The surface this antibody covers on its target, a bacterial CoA-binding domain-containing protein, is part loop and part helix. The heavy chain lies across a proline-glycine loop and a neighbouring pair of aromatic side chains, while the light chain covers a largely hydrophobic stretch near the C terminus, with glutamates at its edge. All the structures and binding effects described here are computed, and none has been measured in the laboratory.

The target sequence is: MNKKTVIIGATTNPSRYAYFAADRLTNAGHEIVPVGIKKGEVFGEQILDIRKSPKVDNVDTVTLYLGARHQPEYYDYLLSLNPKRIIFNPGTENPELVNLAKEKGIETEYACTLVMLGSGVY

The starting Fv is: VH: QVQLVQSGAEVKKPGASVKVSCKASGYTFTNFMLHWVRQAPGQGLEWMGYIFPIEDDTKYAQNFQDRVTMTRDTSISTAYMELSRLRSDDTAVYYCARQDLLTSKSGLEYWGQGTTVTVSS VL: DIVMSQSPSSLSASVGDRVTITCKSSQSRGSSRLRLLLLAWYQQKPGKSPKLLIYWGSKLESGVPDRFSGSGSGTDFTLTISSLQPEDFATYYCQQGFSIMTFGQGTKLEIK

Computed backbone of the complex, before any changes:
Amino acid sequence: MNKKTVIIGATTNPSRYAYFAADRLTNAGHEIVPVGIKKGEVFGEQILDIRKSPKVDNVDTVTLYLGARHQPEYYDYLLSLNPKRIIFNPGTENPELVNLAKEKGIETEYACTLVMLGSGVY
Amino acid sequence: QVQLVQSGAEVKKPGASVKVSCKASGYTFTNFMLHWVRQAPGQGLEWMGYIFPIEDDTKYAQNFQDRVTMTRDTSISTAYMELSRLRSDDTAVYYCARQDLLTSKSGLEYWGQGTTVTVSS
Amino acid sequence: DIVMSQSPSSLSASVGDRVTITCKSSQSRGSSRLRLLLLAWYQQKPGKSPKLLIYWGSKLESGVPDRFSGSGSGTDFTLTISSLQPEDFATYYCQQGFSIMTFGQGTKLEIK
């Protein structure tokens, strides 16, 4: 049931999809690790600064809320998390990162975390 | 209550550009993706791209990548699709359509009425 | 690029008939359940905008009669109308994807 999830692009702004994802993941019983450039706390977890490459162990899922043009500077970090899967939410689709993840045996999905949670396929 | 009202029909010559508007009402404009879909006479639906208005974030279908620009003006809740270097096979009805990723449907629940663009020499 | 192959391209049927329209996706990545969630079906009548019928492959949009149903397995997806009514004569489209979208070519359903 618990799929420890790193949220890339986390924010305290309640009008953003990454905020909704943090809320829904928490309500579904998943441990979250919010990561991004914004400061603050979401649902009891401090947002870790992605620019410092914060180490996170035992990652099941990376869910991306970071636009494709911003992803290249973080490829090494994202892959270093060694998740079972990376979910590319709408607006984040990136074939280059998909290929890099494939080389490391990481599954990838062009999907929507909110839809997956609402439909029970997360 | 949700309404998408598009600009009127356009007649253009090959090589010109067209800019179609889509004015939204009945919801918070910046919270929803807007898609553009076209339909040539007697043909099926063809996805052109989307814009997410809060971030001015866009994605275009590969066939349109070098000719389409999608923009918005959040102060008047209006999205725009501009297609340049028009050809006769760009003759179509152009639709805007709204997607709500929070309620998480895999489809487009609200559509504009369509804008007919005719490209003729 | 994902291709959605819709069949048949046209179909003649009578009121009361059971009708099945199919789409096949070129994408086999992901689980069958996730691929089904990416799917929508639309109805379009001449001169009108498309109308969403089914989302998540099998869920009826509000106001859509329960004679419509959607299902799928693997890369094959179906729309079924269990007992055709006069207002069901239209063109039907499948669509794959949450945000980057591909439509099938359409199926024109005509009165026999």

Numbering runs sequentially along each chain rather than following an antibody scheme. Each variant is made from, and compared with, the working design, meaning the best one so far.

Swapping in heavy-chain Phe52→Met + Ile54→Leu + Leu102→Ile + light-chain Leu34→Ile is predicted to make the Fv a stronger binder. On the heavy chain, Phe52 lies against target Tyr17, whereas the flexible methionine reaches target Pro90. Leu54 settles against target Arg16, which the isoleucine only grazes, and Ile102 keeps target Tyr17 and Phe20 while adding a backbone hydrogen bond to Arg24. Light-chain Ile34 retains target Glu109 and picks up Met116.

These additions seem to outweigh the contacts lost between heavy-chain Leu101 and target Tyr17 and between heavy-chain Ser104 and target Val115, though no single replacement can take the credit. All four pass into the working design.

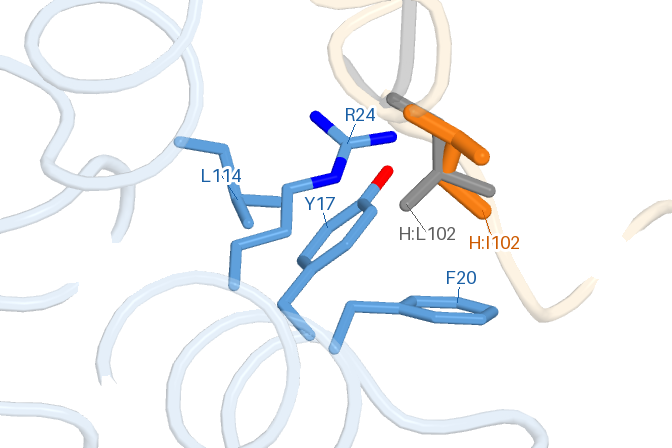
Heavy-chain Leu102→Ile is shown beside target Tyr17, Phe20, Arg24 and Leu114, with the old side chain gray, the new one orange and the target residues blue. Only one of the repeated predictions is pictured each time, with dashes for its possible hydrogen bonds; only those that persist from model to model count as bonds in the text.

The heavy-chain Asn31→Gly variant's predicted affinity stays about level with that of the working design. This CDR-H1 residue hydrogen-bonds to target Tyr17 through its backbone, and glycine does the same, which probably explains why the side chain is dispensable. The working design keeps the asparagine.

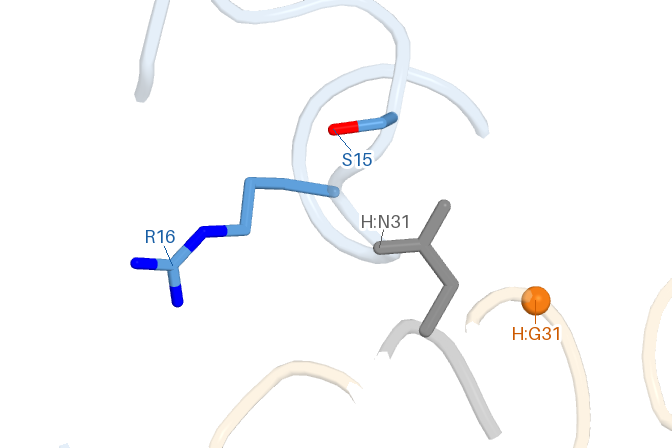
Heavy-chain Asn31→Gly is shown near target Ser15 and Arg16.

Under heavy-chain Leu101→Val, the modelled interface becomes weaker. The leucine extends from CDR-H3 to target Pro90, Cys112 and Val115, while valine, a carbon shorter and branched closer to the backbone, rests on Tyr17 instead. Elsewhere, light-chain Phe98 trades target Ala111 for Pro90, and heavy-chain Lys59 meets target Glu93. These adjustments apparently fail to make up for the leucine's nonpolar packing, and the leucine stays.

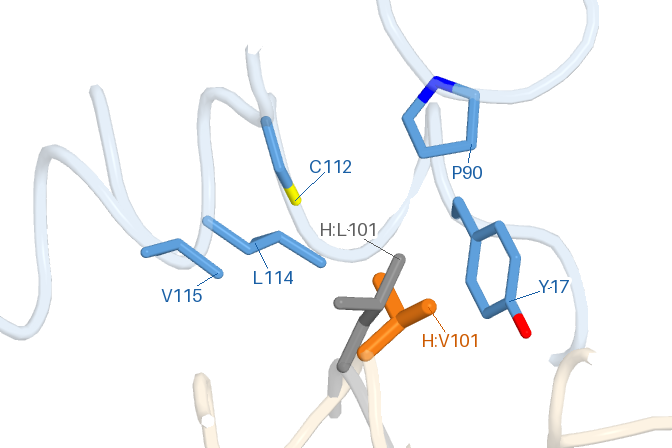
Heavy-chain Leu101→Val is shown among target Tyr17, Pro90, Cys112, Leu114 and Val115.

Heavy-chain Thr30→Leu is worth a look because it hardly moves predicted binding. Neither side chain makes a lasting contact with the target, so the added hydrophobic surface presumably has nothing to bury itself against. The replacement is not carried forward.

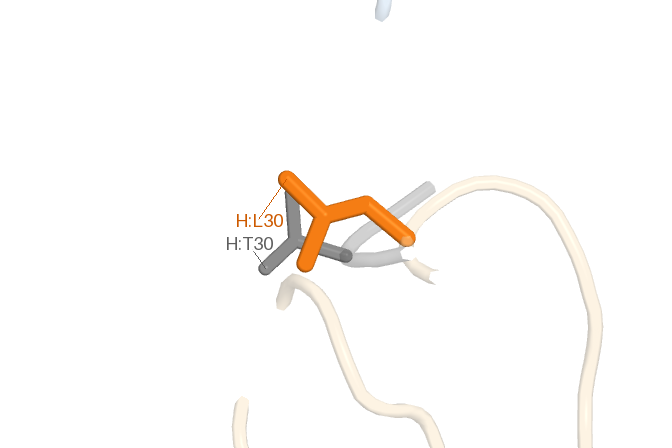
Heavy-chain Thr30→Leu is shown, with no target residue close enough to draw.

Relative to the working design, heavy-chain Met33→Phe + light-chain Gly30→Tyr + Leu37→Ile + Phe98→Ser is predicted to disfavor complex formation severely. Beforehand, heavy-chain Met33 sits on target Pro90. On the light chain, Gly30 brushes target Glu109, Leu37 covers target Val115, Met116 and Val121, and Phe98 covers target Ala111, Cys112 and Val115.

The variant cannot be placed reliably on the target, so its contacts are unknown. Exchanging an aromatic ring for a small polar group over a hydrophobic patch is a plausible cause, but the other replacements could matter as much. None is kept.

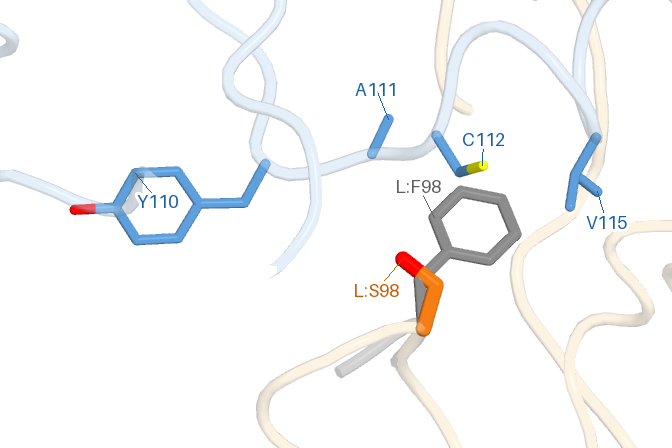
Light-chain Phe98→Ser is shown by target Tyr110, Ala111, Cys112 and Val115, with the variant laid onto the earlier design's pose.

Introducing heavy-chain Ser106→Arg is expected to leave the Fv a much weaker binder. The serine only skims target Val115, and the arginine finds no stable partner. Heavy-chain Glu55 even gains packing against target Arg16, and heavy-chain Ser104 a hydrogen bond to the backbone of target Leu114, so the contacts do not explain the drop. Perhaps CDR-H3 accommodates a long, charged side chain poorly here. The serine is retained.

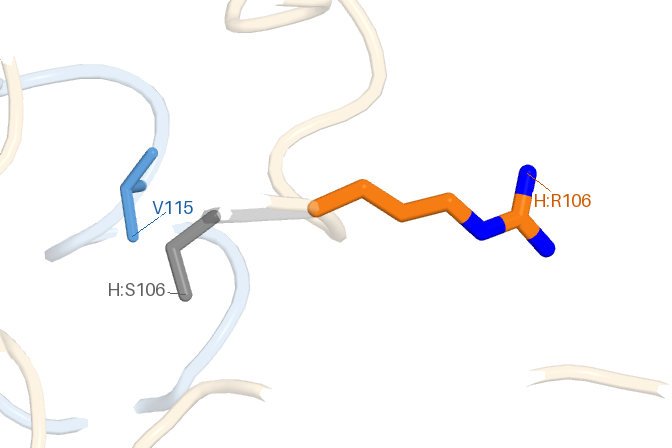
Heavy-chain Ser106→Arg is shown next to target Val115.

The heavy-chain Asp57→Trp variant's computed affinity rises above that of the working design. The aspartate in CDR-H2 forms a salt bridge with target Arg69. Tryptophan gives that up to lie against target Gly67 and Gly91, and heavy-chain Lys59 gains packing on target Glu93. Glycines leave the backbone open to a flat ring, and covering it may be worth more than an ion pair that competes with water. The tryptophan joins the working design.

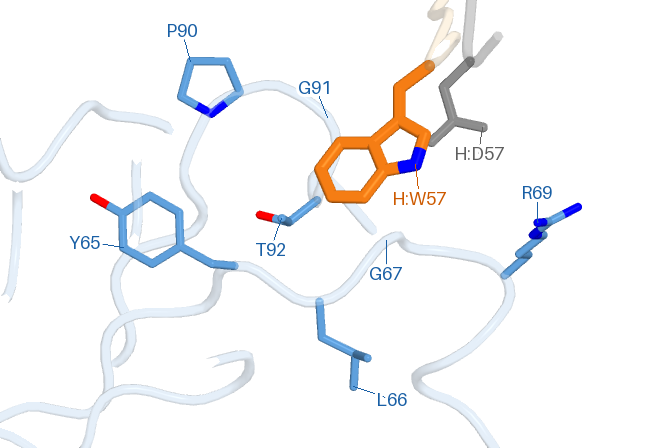
Heavy-chain Asp57→Trp is shown with target residues including Gly67, Arg69 and Gly91.

With heavy-chain Leu54→Tyr + Trp57→Tyr + Lys59→Arg + Leu101→Pro, the predicted interface becomes neither appreciably stronger nor weaker. Tyr54 keeps target Arg16 and hydrogen-bonds to Asn13. Tyr57 loses target Gly67 but stays on Gly91 and bonds to its backbone, while Arg59 holds target Glu93 just as lysine does. Pro101 leaves target Pro90 and Cys112 for Tyr17, much as valine did.

In addition, heavy-chain Glu55 forms a salt bridge with target Arg16, heavy-chain Ile102 reaches target Leu114, and the backbone of light-chain Ser31 bonds to target Glu109. Gains may be cancelling losses, but the effects cannot be separated. The working design is unchanged.

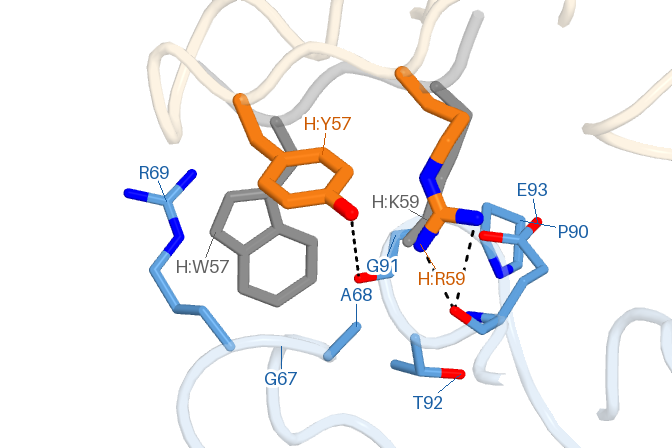
Heavy-chain Trp57→Tyr + Lys59→Arg is shown with target residues including Gly67, Gly91 and Glu93.

Light-chain Arg33→Ser deserves a look because it leaves computed binding about where it is. The arginine lies along target Val121, which serine scarcely reaches, suggesting that this CDR-L1 contact adds little on balance. The arginine remains.

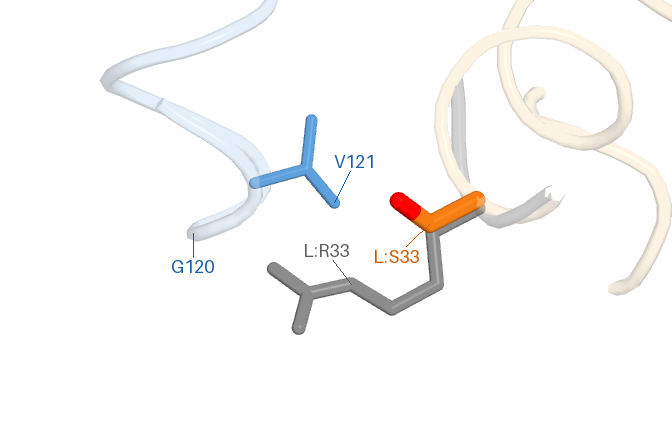
Light-chain Arg33→Ser is shown beside target Gly120 and Val121.

Compared with the working design, heavy-chain Met52→Val seems to disfavor complex formation in the model. The methionine at this stage spans target Tyr17 and Pro90, whereas valine makes only glancing contact with Tyr17. A new salt bridge from heavy-chain Glu55 to target Arg16 and contact between heavy-chain Trp57 and target Thr92 do not compensate. This single replacement suggests that reach matters here, and the methionine stays.

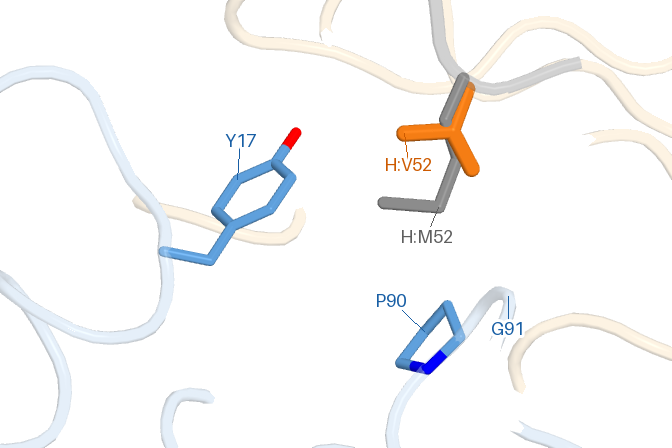
Heavy-chain Met52→Val is shown with target Tyr17, Pro90 and Gly91.

Swapping in heavy-chain Met52→Phe + Glu55→Tyr + Lys105→Gln + light-chain Trp56→Asn is predicted to give a weaker binder. On the heavy chain, the restored Phe52 touches target Tyr17 but misses Pro90, Tyr55 makes firmer contact with target Arg16, and Gln105 remains as marginal to target Val115 as the lysine. Light-chain Trp56 rests on target Ser119, while the smaller asparagine only brushes it and Val115. Lost packing at either heavy-chain 52 or light-chain 56 could account for the result, and the set is dropped.

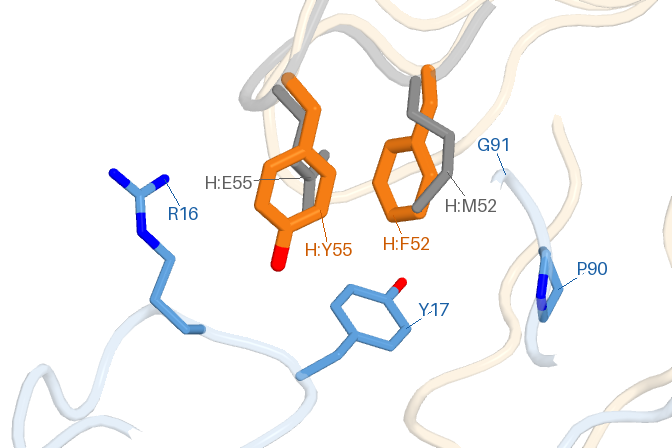
Heavy-chain Met52→Phe + Glu55→Tyr is shown near target Arg16, Tyr17, Pro90 and Gly91.

For heavy-chain Met33→Tyr + Met52→Leu + Trp57→Ser + Ser104→Ile, expected affinity sinks below that of the working design. Tyr33 keeps target Pro90, bonds to its backbone and adds Tyr17. The other three lose their hold on the target: position 52 on Tyr17 and Pro90, position 57 on Gly67 and Gly91, and position 104 on Gly118. Heavy-chain Lys59 also releases target Glu93, although heavy-chain Glu55 gains packing and a salt bridge with target Arg16. Uncovering the target's loops probably costs more than the new contacts return, and nothing is carried forward.

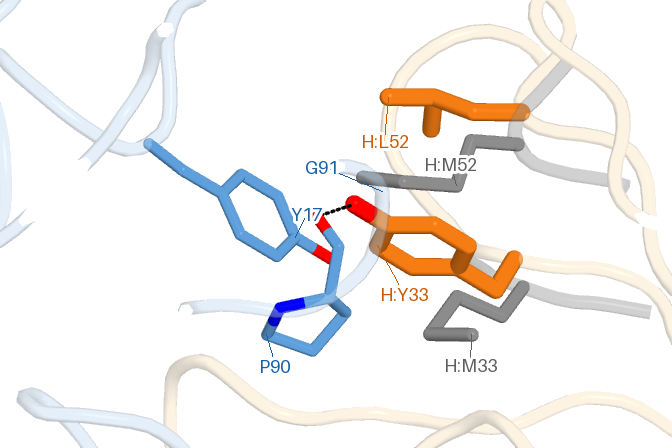
Heavy-chain Met33→Tyr + Met52→Leu is shown beside target Tyr17, Pro90 and Gly91.

Under light-chain Leu39→Phe, the computed interface becomes stronger. Neither residue is in steady contact with the target, so the effect looks indirect. Heavy-chain Trp57 extends onto target Tyr65 and Leu66, and light-chain Ser31 gains a hydrogen bond to target Glu109, while light-chain Leu37 loses target Val115. The larger ring may alter packing within the Fv and so shift its binding loops. The phenylalanine enters the working design.

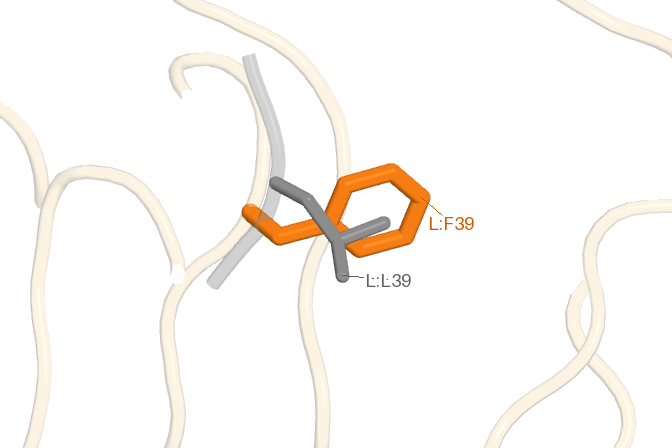
Light-chain Leu39→Phe is shown, with no target residue near enough to appear.

Heavy-chain Leu101→Lys + Ile102→Val + light-chain Leu38→Ile + Ser99→Arg merits a look because it greatly impairs predicted binding. In the working design, heavy-chain Leu101 sits among target Tyr17, Pro90 and Cys112, and heavy-chain Ile102 engages target Tyr17, Phe20 and Arg24. Light-chain Leu38 just grazes target Tyr110, while light-chain Ser99 fits against target Pro90 and hydrogen-bonds to Glu93. The variant yields no trustworthy bound arrangement. Crowding long, positive side chains around the target's proline is a reasonable suspect, though untested in isolation, and the set is not kept.

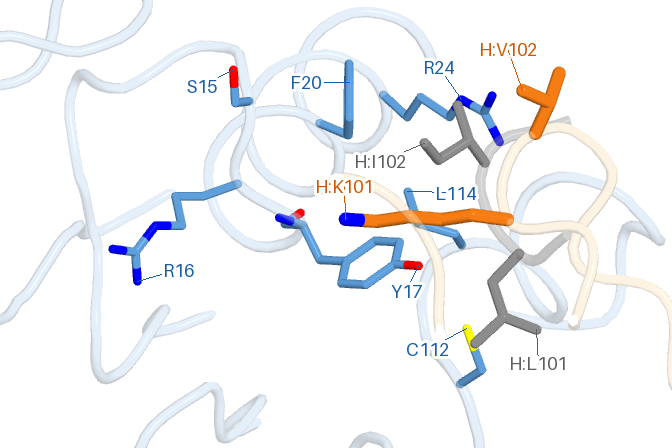
Heavy-chain Leu101→Lys + Ile102→Val is laid onto the earlier design's pose, near target residues including Tyr17, Phe20, Arg24 and Cys112.

The best design overall carries heavy-chain Phe52→Met + Ile54→Leu + Asp57→Trp + Leu102→Ile + light-chain Leu34→Ile + Leu39→Phe. It is predicted to bind far better than the start, and its interface is modelled with confidence.

Its sequence is: VH: QVQLVQSGAEVKKPGASVKVSCKASGYTFTNFMLHWVRQAPGQGLEWMGYIMPLEDWTKYAQNFQDRVTMTRDTSISTAYMELSRLRSDDTAVYYCARQDLITSKSGLEYWGQGTTVTVSS VL: DIVMSQSPSSLSASVGDRVTITCKSSQSRGSSRIRLLLFAWYQQKPGKSPKLLIYWGSKLESGVPDRFSGSGSGTDFTLTISSLQPEDFATYYCQQGFSIMTFGQGTKLEIK

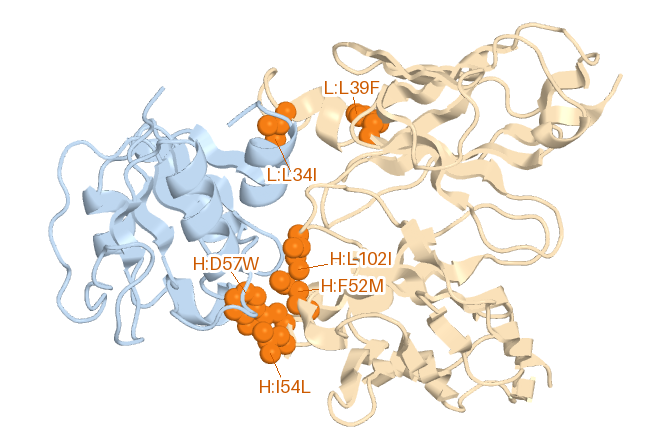
The whole final complex is shown with the target pale blue, the binder pale orange and the side chains that differ from the start as orange spheres.

What the predictions favor on this target is close, mostly nonpolar cover of Tyr17, Pro90 and the nearby glycines. On the heavy chain, single replacements support a long, flexible methionine at 52, leucine over valine at 101, and a broad aromatic ring at 57. Heavy-chain Leu54 and Ile102 and light-chain Ile34 add aliphatic packing, but are supported only as part of a group. On the light chain, the favored design keeps Leu37, Trp56 and Phe98 over the target's C-terminal stretch and a small, hydrogen-bonding Ser99 beside target Glu93, though none of these is tested alone. Light-chain Phe39 appears to help from outside the interface.

Heavy-chain 30 and 31 and light-chain 33 tolerate the replacements tried, without gain. The predictions argue against valine at heavy-chain 52 or 101 and strongly against arginine at heavy-chain 106. With less certainty, they also discourage trading the interface aromatics for small polar residues or bringing long, charged side chains up against target Pro90.